User: Which surface does this antibody Fv cover on its target, a cyanovirin-N domain-containing protein from Botryobasidium botryosum?

Target: MSFVDSSRDVHLDLDSVVLRAACQNEDGEWNESAFYLNHVLGNINGEFQWGEEDFSSSASDVRLEGDVLYATLQRVDGSLHHDAQICLGDRIRNINGGLVYVRCY

Starting Fv: VH: EVQLLESGGGLVQPGGSLRLSCAASGFTFDDTNTAWVRQAPGKGLEWVSRILSDGGGAHYADSVKGRFTISRDNSKNTLYLQMNSLRAEDTAVYYCAGGGAPPYYSEEPPSLRALVHWGQGTLVTVSS VL: DIQMTQSPSSLSASVGDRVTITCRASQSINISVAWYQQKPGKAPKLLIYKASNLQTGVPSRFSGSGSGTEFSLTISGLQPDDFATYYCQQNFQYPFTFGQGTKVEIK

Folding the sequences together gives this model.
Amino acid sequence: MSFVDSSRDVHLDLDSVVLRAACQNEDGEWNESAFYLNHVLGNINGEFQWGEEDFSSSASDVRLEGDVLYATLQRVDGSLHHDAQICLGDRIRNINGGLVYVRCY
Amino acid sequence: EVQLLESGGGLVQPGGSLRLSCAASGFTFDDTNTAWVRQAPGKGLEWVSRILSDGGGAHYADSVKGRFTISRDNSKNTLYLQMNSLRAEDTAVYYCAGGGAPPYYSEEPPSLRALVHWGQGTLVTVSS
Amino acid sequence: DIQMTQSPSSLSASVGDRVTITCRASQSINISVAWYQQKPGKAPKLLIYKASNLQTGVPSRFSGSGSGTEFSLTISGLQPDDFATYYCQQNFQYPFTFGQGTKVEIK
Repeated sequence: MSFVDSSRDVHLDLDSVVLRAACQNEDGEWNESAFYLNHVLGNINGEFQWGEEDFSSSASDVRLEGDVLYATLQRVDGSLHHDAQICLGDRIRNINGGLVYVRCY
Repeated sequence: EVQLLESGGGLVQPGGSLRLSCAASGFTFDDTNTAWVRQAPGKGLEWVSRILSDGGGAHYADSVKGRFTISRDNSKNTLYLQMNSLRAEDTAVYYCAGGGAPPYYSEEPPSLRALVHWGQGTLVTVSS
Repeated sequence: DIQMTQSPSSLSASVGDRVTITCRASQSINISVAWYQQKPGKAPKLLIYKASNLQTGVPSRFSGSGSGTEFSLTISGLQPDDFATYYCQQNFQYPFTFGQGTKVEIK
């Protein structure tokens, strides 16, 4: 289940590259939550990579549509991967009103 | 207390093989990307290889690519380096090292790539 | 591969001095630099990550600065315990190359 199914006001704070949402907890209350994408997500040769860091330092045109993150990512040779994408819902979940990083299944 | 304990070093002839192990304790191994760094006697540090905490994303220095294989077993909290086709220039102390854990709940910058934890090293000598 | 060139190769200084070691990258690496201290017969110890962030437990007399291609490690008020070899390392892109090292000797 993607966190967007139980959250509202899902957006990306572009200055800090922080995922923000109001996430519904088990009591039905809406908790403000933030998640630092650069702490778990990197750019390896123009591709998003979980378990790395600081993807935004070599990215431009960063945007979020639903739970899919888009960016232009720089490759090692200096070329650009336009519209690179990754589904944040694959590793980020709403657990009782908080955005939480989960390792793969 | 954080510990990384390398083992498996020794004397080996050129063309031979050796497997290094690194036993980890005192931190969450499953949260930590891990690496091998070597230092030839009297020389500087040389980055050898790195593998992500989930066992994926292995990368190697050009000098060892195709001959060395990094791997890990999270159930045993152990990092490995399989070294094949050894050469005299592979003679070095081999350090096991680990990055920082992700700061899930803090604004603190992550240190996943900087090597926070270090073992004391194991000597590999490649000589006839 | 990204080359990291340290300067100087060695230096001598007195206790209490301010010492600066520089490291130059062969291409821009943003702030992806770590600094390590190594004493003879010992494993390296992380001092600074991401150019300027002090690692937990490292004395505040150590500081780092720089971005792009030029980086420095400064020791303010050199102590006898600081007699060691220092290395910079880029971790911007694989392989994560080290500089050649700077030996700091106390007069």

Reply: It covers an acidic loop, G51 to D54, and extends over the helical H39 and V40, the strand residues Y36, I44 and Y101, and R103 near the C-terminus. Numbering runs sequentially along each chain, without an antibody scheme. All structures and binding outcomes here come from computation rather than measurement. Each mutant is compared with the template, the best design so far.

User: What does heavy-chain P102I do? This CDR-H3 proline only grazes the target's H39.

Reply: It is predicted to improve binding and becomes the template. Isoleucine packs against the target's Y101, and the loop resettles: heavy-chain P103 moves from H39 to V40, while heavy-chain Y104 trades packing on Y101 for a backbone hydrogen bond to it and contact with V100. The larger hydrophobic side chain probably reaches surface that proline cannot.

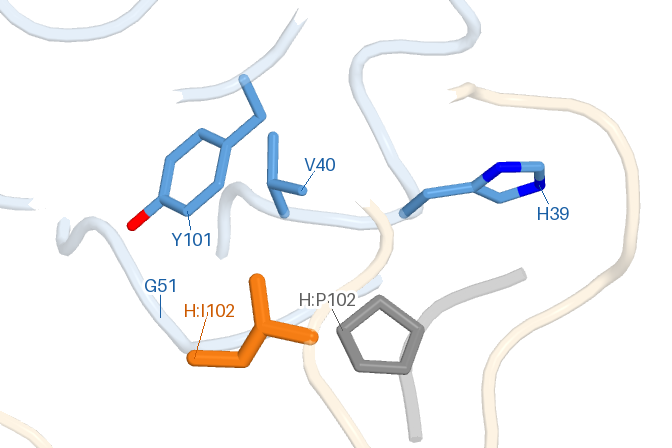
Heavy-chain P102I near the target's H39, V40 and Y101, with the old side chain gray, the new one orange and target residues blue. The close-ups each come from a single predicted structure, whose polar contacts are dashed; the text goes by what most predictions agree on, which may be fewer bonds.

User: Heavy-chain L52, in CDR-H2, rests against the target's Q49 and E52. How does L52N fare?

Reply: It comes out far behind in the prediction, with no reliable binding pose. Asparagine is shorter and polar, so it may be unable to replace leucine's nonpolar packing.

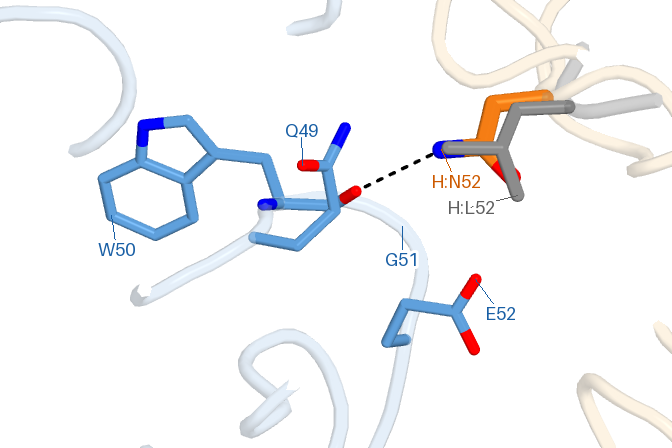
Heavy-chain L52N beside the target's Q49, W50, G51 and E52.

User: And heavy-chain D31E? The CDR-H1 aspartate forms a salt bridge with the target's R103.

Reply: The mutant is expected to be a weaker binder. Glutamate lies against R103 and hydrogen-bonds to it through the backbone, but the salt bridge disappears, as does heavy-chain S106's bond to the target's H39. The extra methylene seems to misplace the charge.

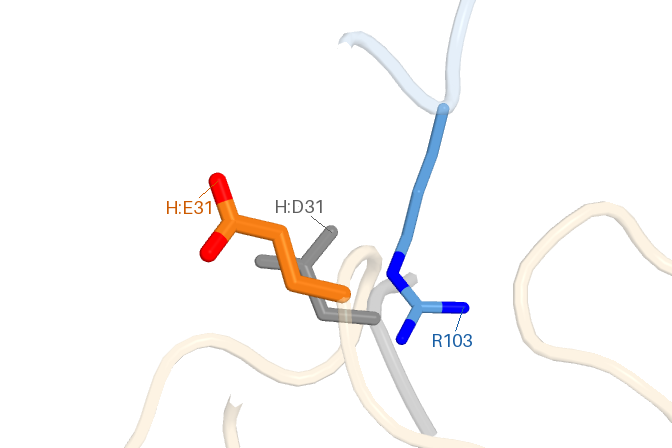
Heavy-chain D31E with the target's R103.

User: Take heavy-chain Y104P and R113K with light-chain Y94F. On the target, Y104 engages V100 and Y101's backbone, R113 pairs with E52 and contacts E53, and Y94 touches I44 and hydrogen-bonds to E52.

Reply: Together they are predicted to impair binding severely. Proline, lacking an amide hydrogen, loses the backbone bond and only skims the strand. Lysine keeps E53 and phenylalanine keeps I44, but both release E52. Any of these losses could contribute.

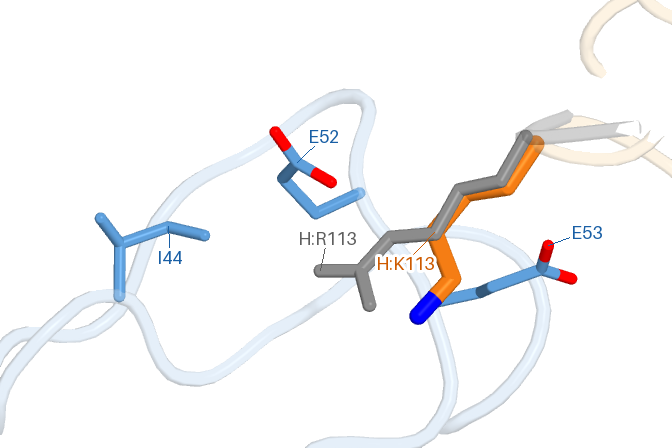
Heavy-chain R113K among the target's I44, E52 and E53.

User: What about heavy-chain T34H, I102P and P109A? T34 has no stable target contact, I102 packs against the target's Y101, and P109 brushes its H39.

Reply: This combination is predicted to be deleterious. Neither H34 nor A109 holds a target contact, and the restored proline gives up Y101, while heavy-chain Y104 loses its backbone bond. Undoing the earlier gain is a plausible cause, though the substitutions are not separated here.

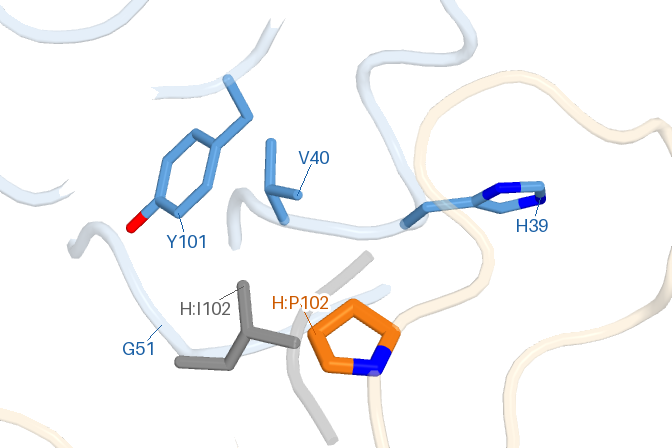
Heavy-chain I102P near the target's H39, V40, G51 and Y101.

User: Heavy-chain R50 makes a salt bridge from CDR-H2 to the target's E52. What happens with R50H?

Reply: The predicted effect is neutral, so the template stays. Histidine makes no lasting target contact, but light-chain Y94 now packs against E52, which may offset the lost bridge.

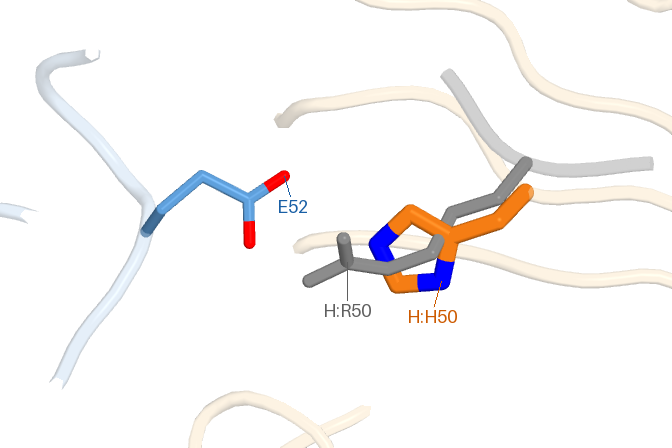
Heavy-chain R50H with the target's E52.

User: How does heavy-chain L52F compare, replacing the leucine against the target's Q49 and E52?

Reply: A much weaker binder is expected, and no dependable pose emerges. Since asparagine also fares badly, the site appears to need leucine's shape as well as its hydrophobicity; a rigid ring may be too bulky.

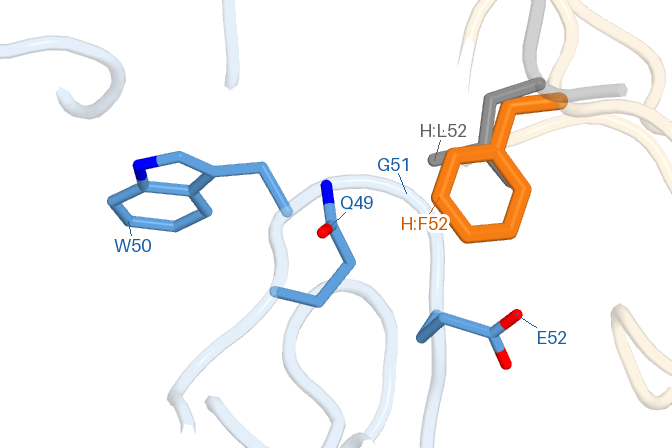
Heavy-chain L52F beside the target's Q49, W50, G51 and E52.

User: In CDR-H3, heavy-chain S106 touches the target's F35 and hydrogen-bonds to H39 and Y36's backbone. What does S106K do?

Reply: It comes out about level in the prediction and is not kept. Lysine hardly reaches Y36 or H39, and heavy-chain Y104 loses its backbone bond, while heavy-chain E107 gains packing on Y36. The contacts do not readily explain why these losses cost so little.

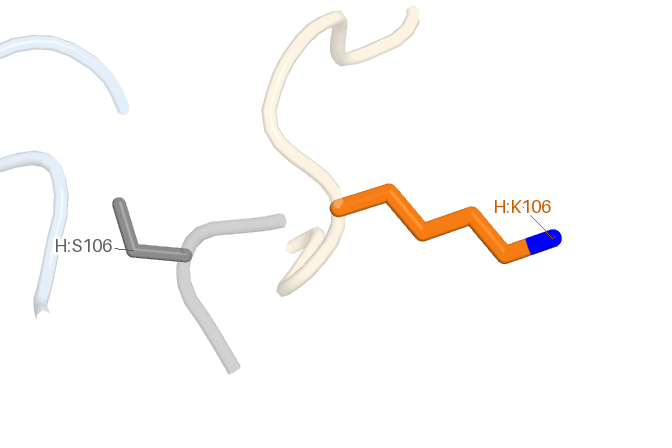
Heavy-chain S106K, with the old binder laid onto the new pose and no target residue close enough to draw.

User: Suppose heavy-chain D31E, N33H and S106G come together. D31 pairs with the target's R103, N33 hydrogen-bonds to G51's backbone, and S106 contacts F35, Y36 and H39.

Reply: The prediction puts this mutant far behind, without a credible pose. D31E is already unfavorable alone, and histidine may not reproduce asparagine's bond, but each substitution's share is unknown.

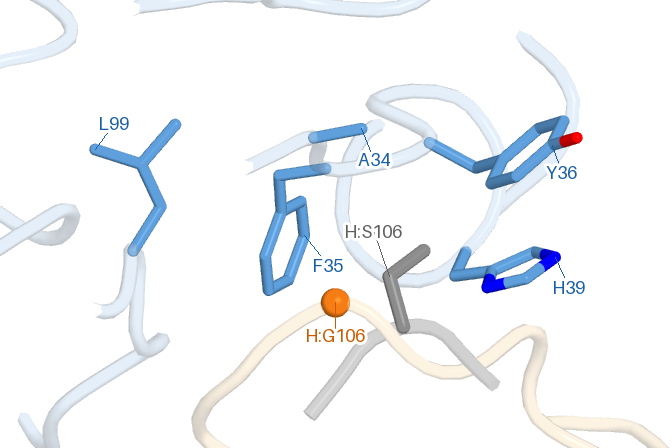
Heavy-chain S106G, laid onto the earlier design's pose, near the target's A34, F35, Y36, H39 and L99.

User: Light-chain K50, in CDR-L2, forms salt bridges with the target's E53 and D54. What about K50Y?

Reply: It is predicted to be strongly deleterious, leaving no trustworthy pose. Tyrosine puts an uncharged ring where the acidic loop meets a positive charge, which likely removes an electrostatic anchor.

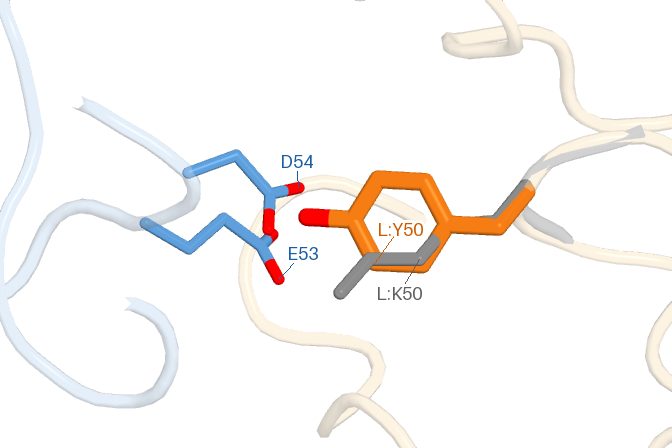
Light-chain K50Y, laid onto the earlier design's pose, with the target's E53 and D54.

User: And heavy-chain P109A by itself, at the proline that brushes the target's H39?

Reply: This is predicted to be beneficial, and it joins P102I in the template. Alanine now packs against H39, perhaps because removing the proline ring lets CDR-H3 settle closer. That suggests its companions account for the earlier combination's setback.

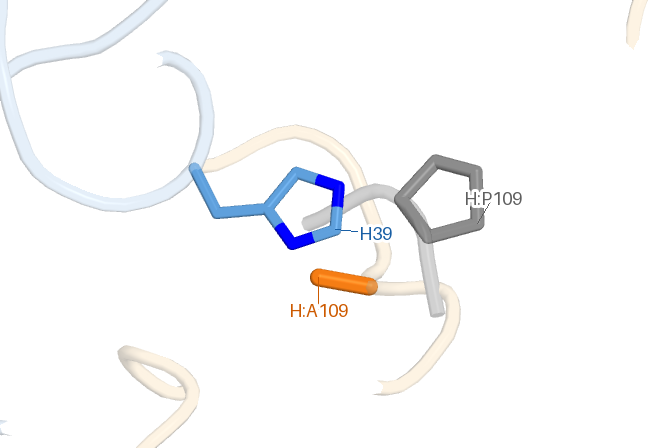
Heavy-chain P109A with the target's H39.

User: In this template, heavy-chain Y104 has a backbone bond to the target's Y101, packs against Y101 and R103, and hydrogen-bonds to R103. How does Y104L do?

Reply: Predicted binding is essentially unchanged, and tyrosine stays. Leucine keeps only the backbone bond, while heavy-chain D30 gains contact with R103. The aromatic ring therefore looks dispensable here.

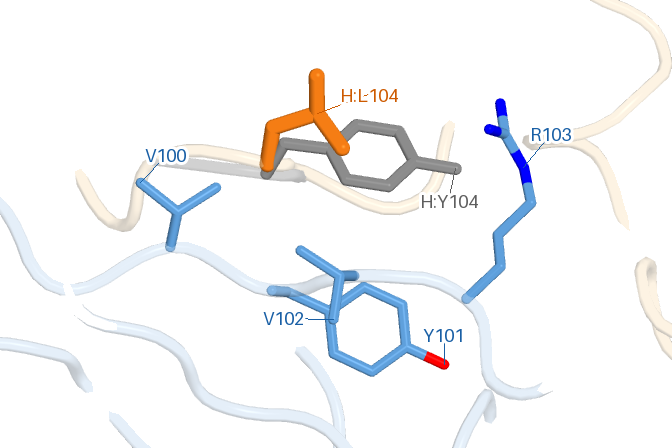
Heavy-chain Y104L along the target's V100, Y101, V102 and R103.

User: Consider heavy-chain R50G and Y104K with light-chain Y94W. R50 pairs with the target's E52, Y104 engages Y101 and R103, and Y94 contacts I44 and hydrogen-bonds to E52.

Reply: The set is predicted to impair binding. Lysine retains the backbone bond and touches V100, and tryptophan still meets I44, but neither glycine nor tryptophan engages E52. Heavy-chain D54 also loses a salt bridge to the target's R91. Taking polar partners away from E52 may matter, though no substitution is isolated.

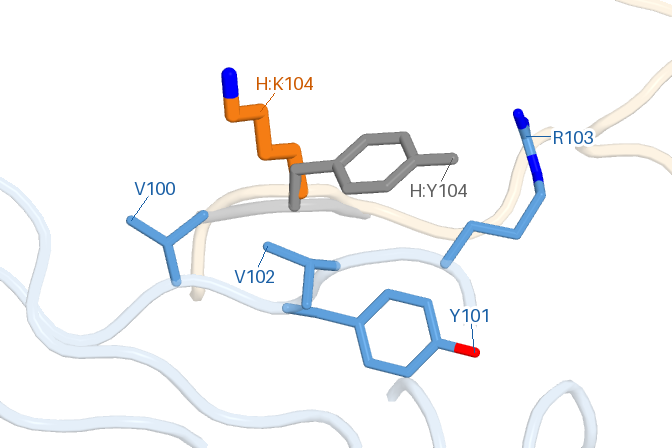
Heavy-chain Y104K along the target's V100, Y101, V102 and R103.

User: Light-chain F92, in CDR-L3, only skims the target's S57. What does F92Y change?

Reply: The substitution is predicted to be neutral and is left out. Tyrosine makes only glancing contact with S57 and S58, so its hydroxyl apparently finds no useful partner.

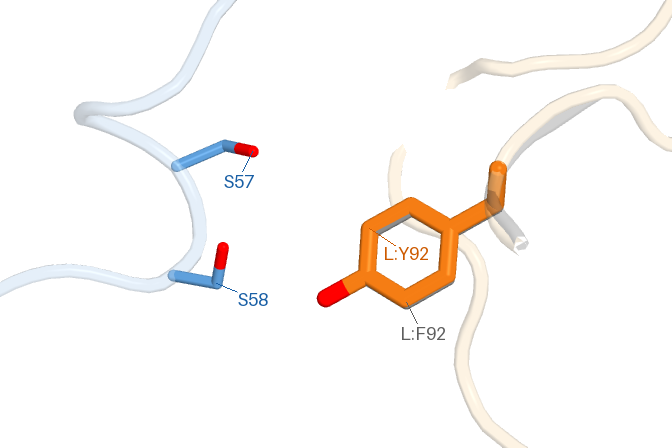
Light-chain F92Y near the target's S57 and S58.

User: What of heavy-chain S106G and L112T with light-chain N30S? S106 now rests on the target's F35, L112 packs against E53 and bonds to it through the backbone, and N30 grazes S57.

Reply: The mutant comes out ahead in the prediction, and all three substitutions enter the template. Glycine makes a backbone-to-backbone hydrogen bond with Y36, threonine keeps the backbone bond to E53 and adds a side-chain one, and serine remains marginal at S57. Heavy-chain E108 gains packing on Y36 and heavy-chain A109 a backbone bond to H39, although contacts with the target's Q49, V40 and R91 go. Glycine's flexibility and threonine's hydroxyl are plausible contributors, but neither can be credited individually.

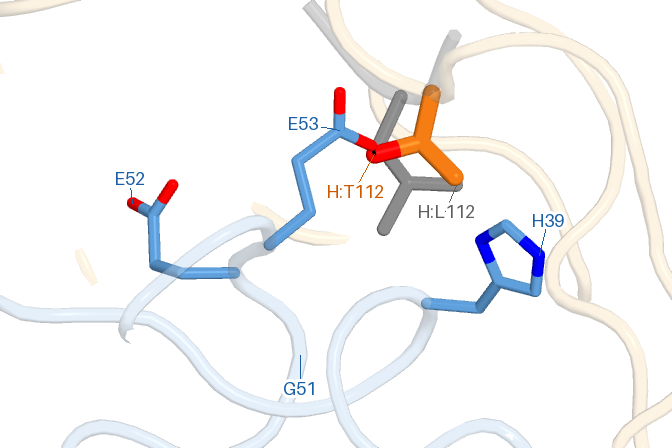
Heavy-chain L112T among the target's H39, G51, E52 and E53.

User: Heavy-chain S53, in CDR-H2, has no persistent target contact. Does S53A matter?

Reply: The prediction shows no real difference, so serine remains. Alanine makes no stable contact either, consistent with a position that contributes little to the interface.

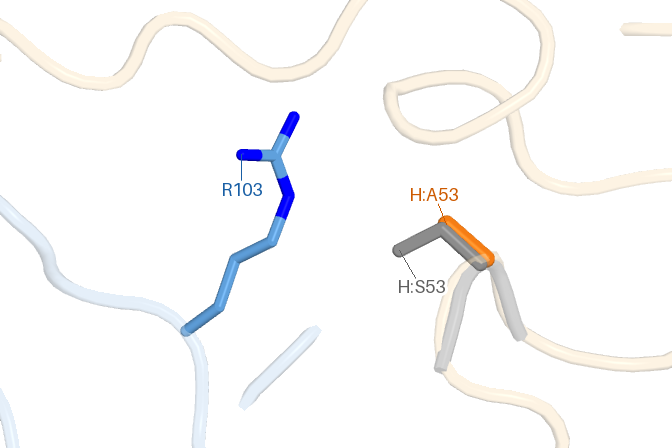
Heavy-chain S53A with the target's R103.

User: How about heavy-chain Y104F and G106Q with light-chain Y94R? Y104 packs against the target's Y101 and bonds to its backbone, G106 bonds to Y36's backbone, and Y94 contacts I44 and E52, hydrogen-bonding to the latter.

Reply: This is expected to be a far weaker binder, with no convincing pose. Because leucine is tolerated at 104, phenylalanine seems the least likely cause. Glutamine might disturb the backbone pairing, or arginine might fit poorly against I44, but the effects cannot be separated.

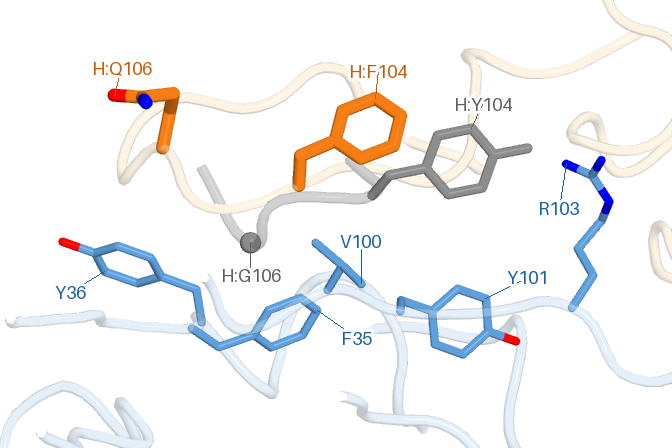
Heavy-chain Y104F and G106Q near the target's F35, Y36, V100, Y101 and R103.

User: And heavy-chain R50I, at the arginine paired with the target's E52?

Reply: It falls behind in the prediction and is dropped. Isoleucine has no steady target contact. Histidine loses the same bridge without penalty on an earlier template, so that loss alone is an incomplete explanation; a polar residue may simply suit E52's surroundings better than a branched hydrophobic one.

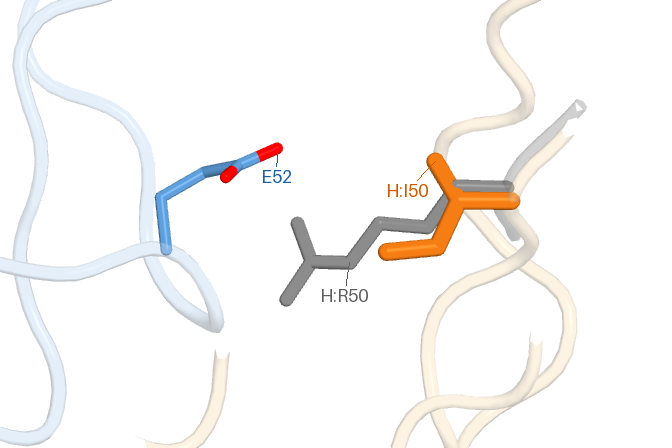
Heavy-chain R50I with the target's E52.

User: Which design is best overall?

Reply: The one carrying heavy-chain P102I, S106G, P109A and L112T with light-chain N30S. It is predicted to bind far better than the starting Fv, with a confidently modelled interface.

Final Fv: VH: EVQLLESGGGLVQPGGSLRLSCAASGFTFDDTNTAWVRQAPGKGLEWVSRILSDGGGAHYADSVKGRFTISRDNSKNTLYLQMNSLRAEDTAVYYCAGGGAIPYYGEEAPSTRALVHWGQGTLVTVSS VL: DIQMTQSPSSLSASVGDRVTITCRASQSISISVAWYQQKPGKAPKLLIYKASNLQTGVPSRFSGSGSGTEFSLTISGLQPDDFATYYCQQNFQYPFTFGQGTKVEIK

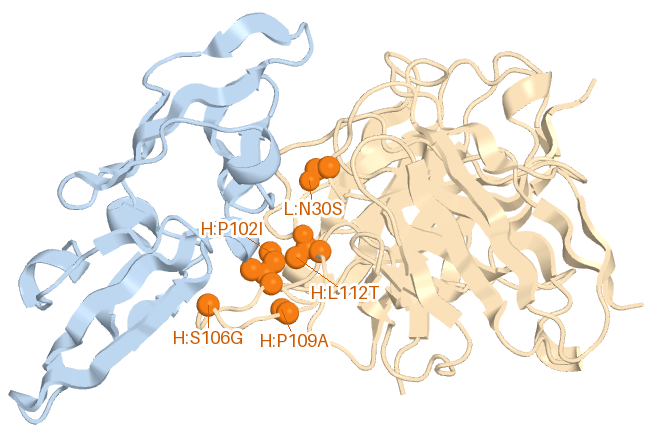
The whole final complex, with the target pale blue, the binder pale orange and side chains that differ from the start as orange spheres.

User: What does this target want from a binder?

Reply: The predictions favor positive and hydrogen-bonding partners around the target's acidic loop. Light-chain K50 pairs with D54, heavy-chain R50 and R113 with E52, and heavy-chain T112 bonds to E53. Light-chain Y94 spans I44 and E52, and every mutant replacing it fares worse, though always alongside other substitutions. Heavy-chain N33 bonds to G51's backbone, heavy-chain L52 supplies a medium-sized aliphatic fit beside it, and the target's R103 prefers the short aspartate at heavy-chain 31.

Along heavy-chain CDR-H3, they favor isoleucine at 102 against the target's Y101, a residue capable of backbone pairing at 104, and alanine at 109 beside H39. Glycine at 106 pairs with Y36 in the best design, though its separate value is unknown. Heavy-chain 53 and light-chain 92 tolerate conservative changes.

The predictions argue against asparagine or phenylalanine at heavy-chain 52, glutamate at heavy-chain 31, isoleucine at heavy-chain 50, and trading light-chain K50's charge for tyrosine. Proline is best avoided at heavy-chain 102 and 109, and probably at 104.